The target was the anti-anti-sigma regulatory factor of Methylogaea oryzae.

Target sequence: MGFIGRISKFESADKNTLFVRVHSRFDFRLQREFRAACHVRRYRRYVIDLGGIDCIDSAALGMLMLLYRHAGEDRRAIALIQCGSEVLEILRIARFGQFFEIAGLDAPGERSEDRSLCFAV

Starting minibinder: DEELEKALKLLQLLLRDEDFGDFDREAQKVVFEFFRRYFKRRAKKYKGNRRFRRLLRRFDRLMRRIFREDDEQ

Computed backbone of the complex, before any changes:
């Protein structure tokens, strides 16, 4: 049976930012795709769009923490955007704001230029 | 108590991942070690809650399975 948890990726025009969108389930089955998208090289900035998911599990949290290490352990390097309320709540409980910039669906952020390049896919 | 409800929700989420076993042990270890500290800090506050104690016990058991080689001794 095929797995449907796909991700899309796109680089910013200056190639310093990687945009990644997770389309359905962000779980352990995505690990290879997520690593292939995000760990192939080191970007100055990563924007991870979680607007397509309604929940997040421990494997996804682990993948995000491994990306944090890959990006140089800099909380300004990775933005998690479009987080639904349940995802946002879990991230807040776990205090992931110390590792990531976190924005929900309605919150303003660095979305205008970065989003227009990425989420037309 | 909203803090308790969130802690229970997080425990239930973490316990749902039992079936990914040995896949990506590094990711499992990183996240579970992080949350072990989170739940330890809250264990005293909620030790009177039976559901919290039960889920926390299951979390501790899952932690040992993730670090499986200690169980094989």
């Amino acid at each position: 049976m095929g797995f449907i948890g796909r991700i899309s990726k796109f680089e910013s025009a200056d190639k310093n930012t990687l945009f990644v969108r997770v389309h359905s389930r962000f779980d352990f089955r995505l690990q290879r795709e997520f690593r292939a998208a995000c760990h192939v090289r080191r970007y100055r900035r990563y924007v991870i769009d979680l607007g397509g998911i309604d929940c997040i599990d421990s494997a996804a949290l682990g993948m995000l923490m491994l990306l944090y290490r890959h990006a140089g352990e800099d909380r300004r390097a990775i933005a998690l955007i479009q987080c639904g309320s349940e995802v946002l709540e879990i991230l807040r409980i776990a205090r992931f704001g110390q590792f990531f910039e976190i924005a929900g669906l309605d919150a303003p952020g660095e979305r205008s230029e970065d989003r227009s390049l990425c989420f037309a896919v | 108590d909203e803090e308790l409800e969130k802690a229970l929700k997080l425990l239930q989420l973490l316990l749902r991942d039992e079936d990914f076993g040995d896949f990506d042990r590094e990711a499992q270890k990183v996240v579970f070690e992080f949350f072990r500290r989170y739940f330890k800090r809250r264990a005293k506050k909620y030790k009177g809650n039976r559901r919290f104690r039960r889920l926390l016990r299951r979390f501790d058991r899952l932690m040992r399975r993730i670090f499986r080689e200690d169980d094989e001794q």

Nothing was tested at the bench; all structures and effects on binding were model predictions.

Phe23Glu+Tyr46Phe seemed to leave predicted affinity for the target higher. Binder Phe23, in a loop, had rested on target Phe28 and Gln31, whereas the glutamate only brushed target Arg32, whose positive charge may have suited it. Position 46, in helix 2, made no lasting contact with either side chain, but binder Val31 gained packing against target Met65. Neither mutation could be credited alone, and both entered the current lead.

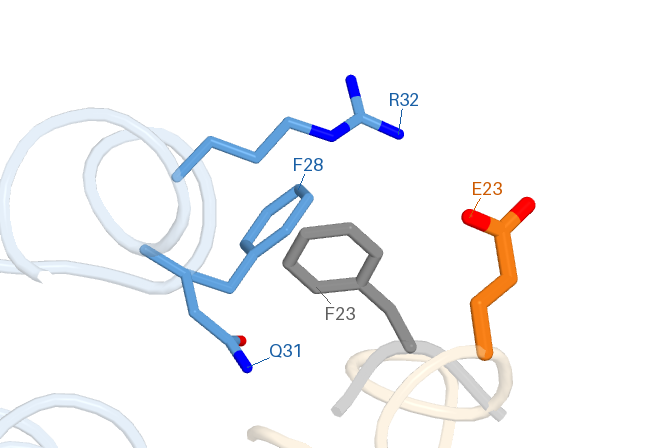
Phe23Glu near target Phe28, Gln31 and Arg32, with the old side chain gray, the new one orange and target residues blue. Each close-up shows one of several predicted models, with close polar atoms joined by dashes; the description keeps to bonds found in a majority of the models.

Given Leu13Ile+Arg42Tyr, the binder was expected to bind no differently. In helix 1, Ile13 kept the leucine's contact with target Asp57 and also reached Ile90. In helix 2, Tyr42 removed a positive charge close to target Arg95 and scarcely touched that residue. Both changes looked chemically reasonable, but together they brought no gain and were not kept.

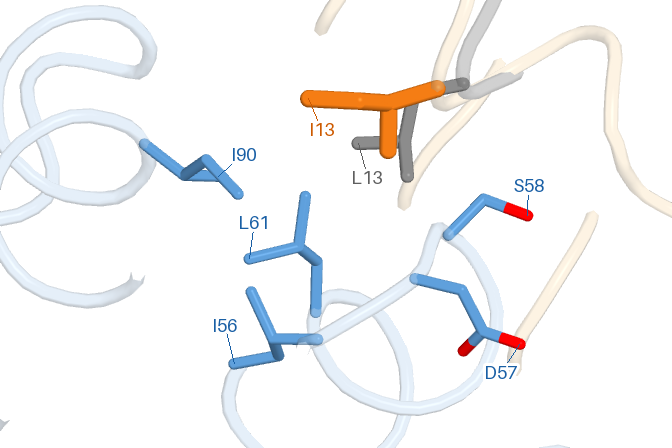
Leu13Ile among target Ile56, Asp57, Ser58, Leu61 and Ile90.

Scoring placed Leu14Met+Arg42Gln+Asn49Ile above the current lead in predicted binding. Binder Leu14, in helix 1, had only grazed target Ser58, while the longer, more flexible methionine settled against it. Neutral Gln42 ended the like-charge pairing with target Arg95, and loop position 49 stayed clear of the target. Closer packing and less repulsion may both have helped. All three mutations were carried forward.

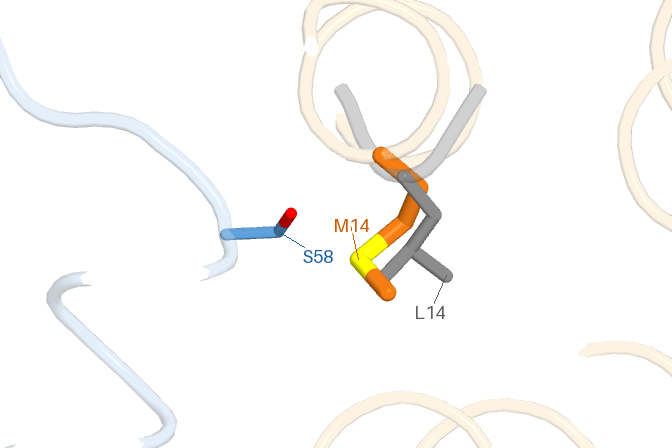
Leu14Met beside target Ser58.

Gln28Tyr+Phe35Leu appeared to leave predicted affinity far lower, with no reliable bound arrangement. Both sites lay in binder helix 2, where Gln28 had made no stable contact and Phe35 had covered target Leu61 and Ala94. Either the added bulk at 28 or the lost ring at 35 could have been responsible. The lead was unchanged.

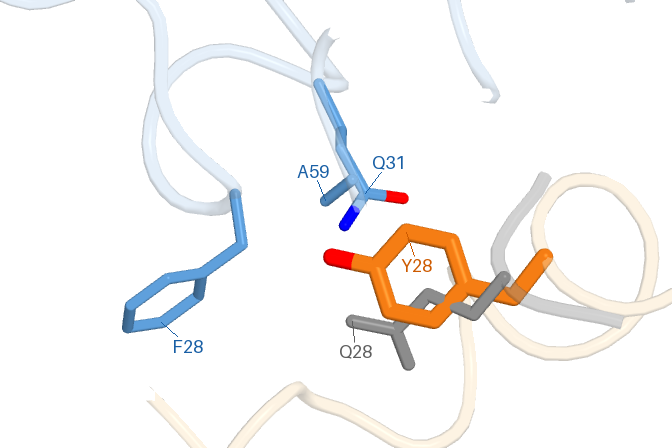
Gln28Tyr laid onto the earlier pose, near target Phe28, Gln31 and Ala59.

With Asp1Asn+Phe20Glu, the binder was predicted to bind better. Its first residue stayed away from the target. In the loop, Phe20 had only skimmed target Gln31, whereas Glu20 lay against target Phe28, presumably through the nonpolar stem of its side chain. The loop may have been better served by shedding a poorly buried aromatic ring. This variant became the current lead.

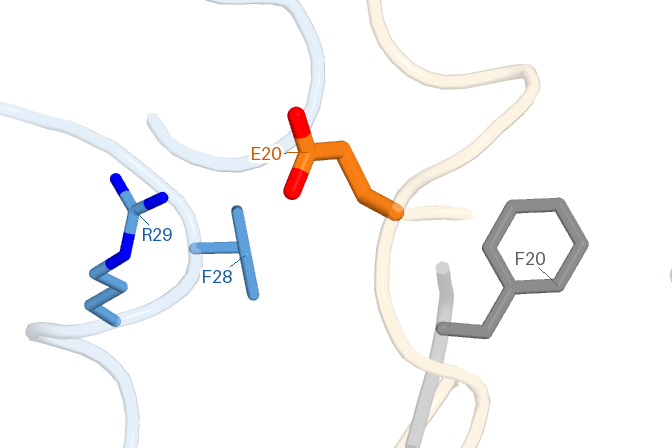
Phe20Glu near target Phe28 and Arg29, with the old binder laid onto the new pose.

Leu10Pro+Arg16His+Ala27Lys fell far below the current lead in modelled binding and could not be placed with confidence. Binder Leu10 had packed against target Ile93, Arg16 had lightly touched Cys55 and Ile56, and Ala27 had sat against Gly62 and Met63. Proline probably disturbed helix 1, and lysine was likely too long for the close approach of helix 2 to the target. The variant was discarded.

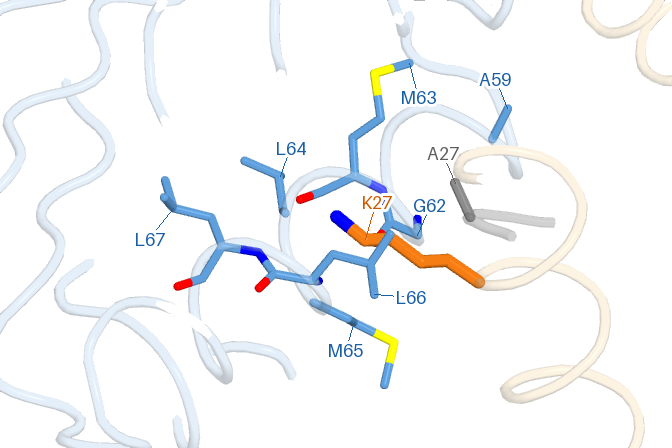
Ala27Lys laid onto the earlier pose, near target Ala59, Gly62, Met63 and Leu66.

Asp24Gln+Val30Leu seemed to lower predicted affinity sharply, again leaving the complex uncertain. Binder Asp24 had tied the loop to target Gln31 through side-chain and backbone hydrogen bonds, and Val30 in helix 2 had fitted against target Met65, Leu66 and Arg69. Lengthening either side chain may have spoiled a close fit. Neither mutation was kept.

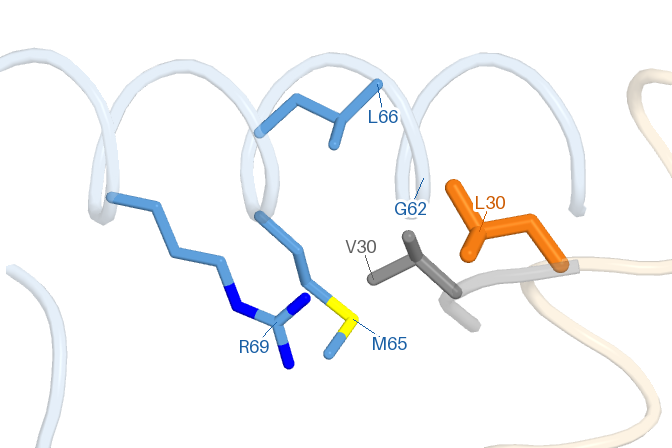
Val30Leu among target Gly62, Met65, Leu66 and Arg69.

Given the reversions Met14Leu+Ile49Asn, the binder was expected to bind worse. Leu14 once more made only glancing contact with target Ser58, and binder Lys9 lost its packing against target Glu89. Since position 49 touched the target in neither form, methionine looked the likelier source of the difference, though an effect on the binder's fold remained possible. The lead retained Met14 and Ile49.

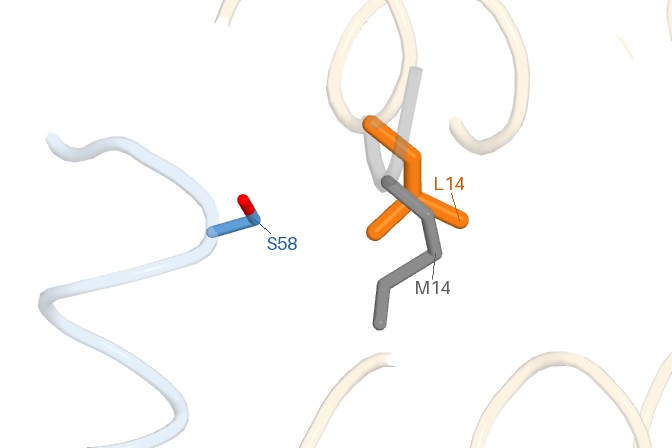
Met14Leu beside target Ser58.

Scoring put Met14Asn+Arg16Tyr far below the current lead in predicted binding. The short, polar Asn14 hardly reached target Ser58, consistent with a preference for methionine's length. Tyr16 packed against target Asp57, but replaced a positive charge near that acidic residue. Binder Glu23 also lost a salt bridge to target Arg32. The variant was dropped.

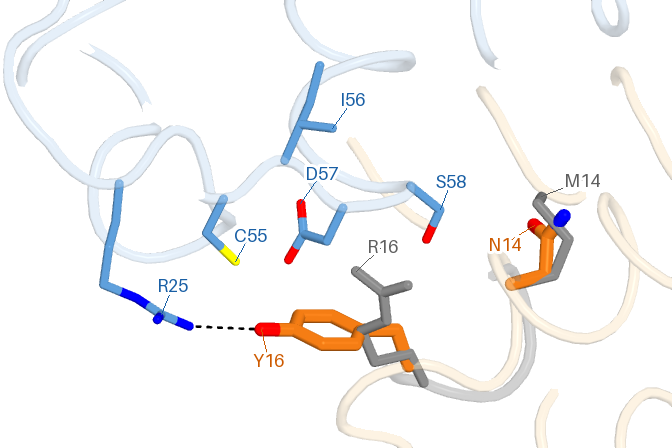
Arg16Tyr and Met14Asn near target Cys55, Ile56, Asp57 and Ser58.

Leu13Ala+Glu26Gln+Ala27Met appeared to reduce predicted affinity greatly and gave no dependable binding geometry. Binder Leu13 had rested on target Asp57, Glu26 on Leu66, and Ala27 on Gly62 and Met63. The mutations trimmed a helix 1 contact, removed a charge and put another long side chain at 27. Crowding there was plausible, but could not be separated from the other effects. The lead stood.

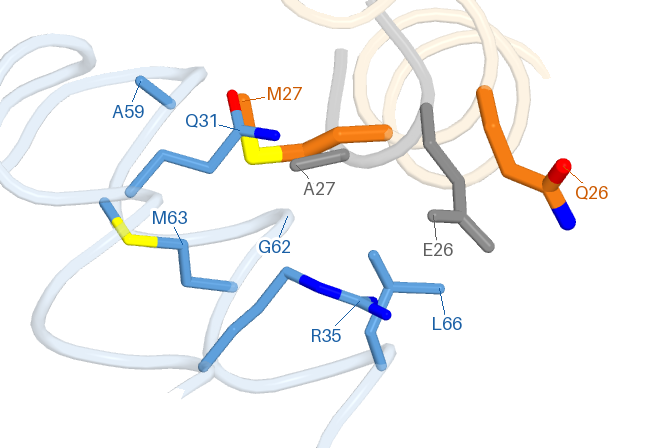
Ala27Met and Glu26Gln near target Gln31, Arg35, Gly62, Met63 and Leu66.

With Gly21Asp+Phe35Leu, the binder was predicted to bind better. Loop residue 21 made no persistent contact before or after. Leu35 kept target Ala94 but gave up Leu61, while binder Leu13 gained both Leu61 and Ile56, and Arg16 formed a hydrogen bond to the backbone of target Ile56. The smaller residue at 35 may have let helix 1 settle closer, or aspartate may have steadied the loop. Both mutations joined the current lead, which cast suspicion on Gln28Tyr for the earlier loss alongside Phe35Leu.

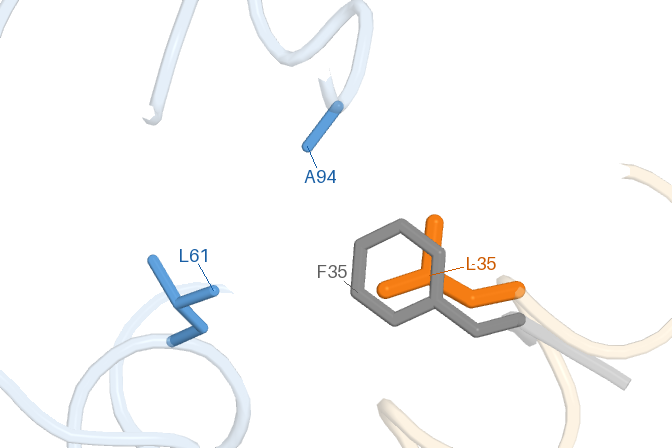
Phe35Leu beside target Leu61 and Ala94.

Ala27Gly+Gln28Tyr+Phe34Gly came out far below the current lead in modelled binding, without a credible complex. In the lead, binder Ala27 contacted target Ala59, Gly62 and Met63, Gln28 now touched Ala59, and Phe34 lay on the hydrophobic patch of Met65, Phe96 and Phe99. The glycines stripped away packing and probably loosened helix 2. None of these mutations was kept.

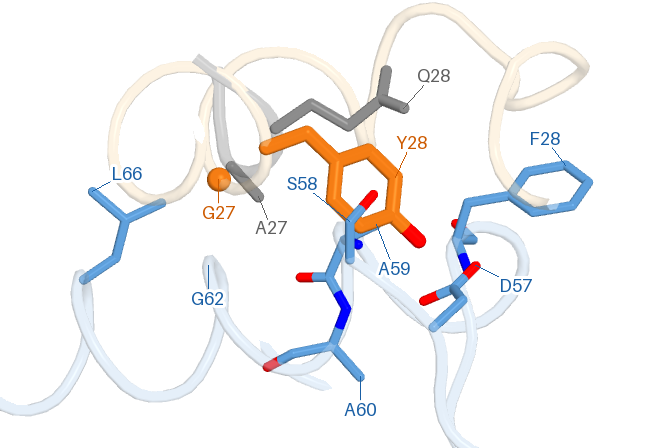
Ala27Gly and Gln28Tyr laid onto the earlier pose, near target Phe28, Ser58, Ala59 and Gly62.

Ala27Gly+Gln28Tyr, with Phe34 intact, still seemed to leave predicted affinity far lower and the placement unresolved. Removing the Phe34 ring was therefore not needed for a large loss. Tyrosine may have been too bulky beside target Ala59, and glycine too small to fill the space beside Gly62. The lead remained in place.

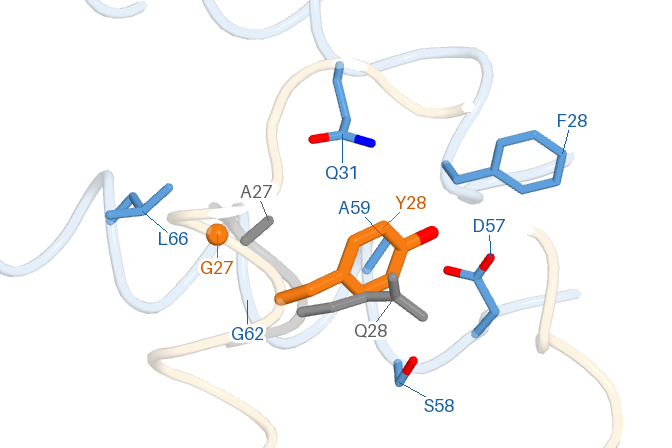
Ala27Gly and Gln28Tyr laid onto the earlier pose, near target Gln31, Ala59, Gly62 and Leu66.

Given Phe39Trp+Phe52Ile, the binder was expected to bind far worse, and no convincing complex emerged. Neither Phe39 in helix 2 nor Phe52 in helix 3 had maintained contact with the target, so the interface offered no explanation. The binder's own packing may have suffered. The variant was set aside.

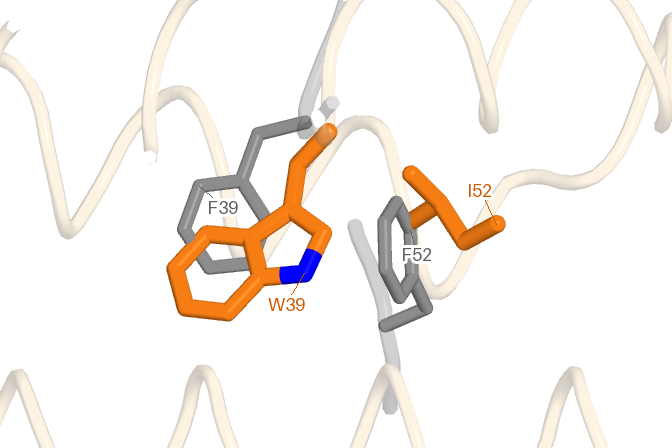
Phe39Trp and Phe52Ile, with no target residue close enough to draw.

Scoring placed Ala27Gly+Glu33Gln far below the current lead in predicted binding. Gly27 only grazed target Gly62 and Leu66, while position 33 remained off the interface. Binder Leu13 lost target Leu61, Arg16 lost its bond to Ile56, and Asp17 left Phe28. New contacts from binder Lys9 to Glu86, Gln28 to Ser58 and Phe34 to Gln98 evidently did not compensate. The missing methyl group at 27 seemed the likelier cause, and alanine stayed.

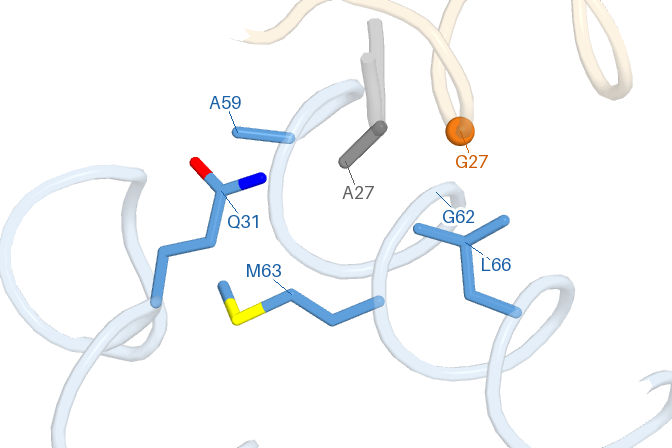
Ala27Gly near target Gln31, Ala59, Gly62, Met63 and Leu66.

Arg37Asp+Phe39Trp appeared to leave predicted affinity where it was. Neither helix 2 position engaged the target before or after. Binder Lys9 gained target Ile90 and Gln28 hydrogen-bonded to Ser58, while Val31 lost Gly62. Tryptophan was tolerated here, which pointed to Phe52Ile as the more probable cause of the earlier loss. The mutations were not adopted.

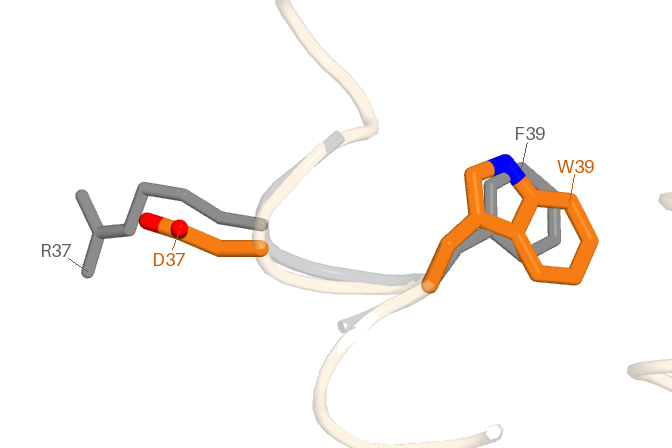
Arg37Asp and Phe39Trp, with no target residue close enough to draw.

The best design overall was the lead that emerged from Gly21Asp+Phe35Leu. It carried Asp1Asn+Leu14Met+Phe20Glu+Gly21Asp+Phe23Glu+Phe35Leu+Arg42Gln+Tyr46Phe+Asn49Ile, had a confidently modelled interface and was predicted to bind far better than the starting design.

Final sequence: NEELEKALKLLQLMLRDEDEDDEDREAQKVVFEFLRRYFKRQAKKFKGIRRFRRLLRRFDRLMRRIFREDDEQ

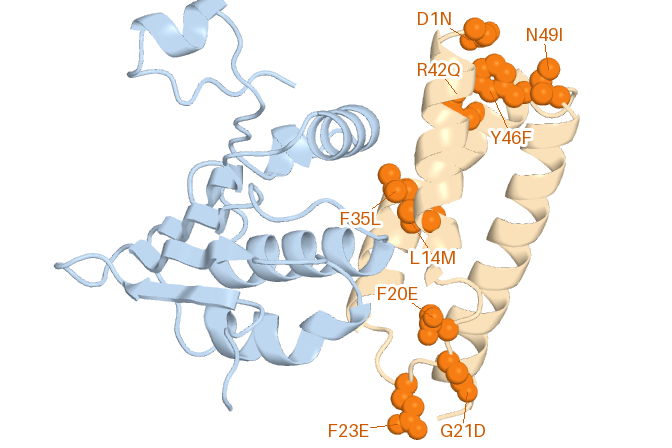
The final complex, with the target pale blue, the binder pale orange and side chains that differ from the start as orange spheres.

The predictions favored two binder helices laid against a largely nonpolar target surface. Helix 2 presented a small alanine at 27 to target Gly62, compact valines at 30 and 31 to the stretch around Met65, an aromatic ring at 34 to Phe96 and Phe99, and leucine at 35 to Ala94. Helix 1 supplied aliphatic side chains, with Leu10 on target Ile93, Leu13 on Ile56, Leu61 and Ile90, and the longer Met14 on Ser58.

Charged residues suited the rim. Binder Lys9 paired with target Glu89, Arg16 bonded to the Ile56 backbone, and Asp24 and Glu26 paired with Arg35. An acidic loop beside target Phe28 and Gln31 was preferred to an aromatic one, as was neutral glutamine over arginine at 42, near target Arg95.

The predictions disfavored variants with glycine or long side chains at 27, tyrosine at 28, shorter residues at 14, proline in helix 1, lengthened side chains at 24 and 30, or isoleucine replacing Phe52. Because every variant combined mutations, these preferences remained inferences, with the most consistent support for keeping alanine at 27.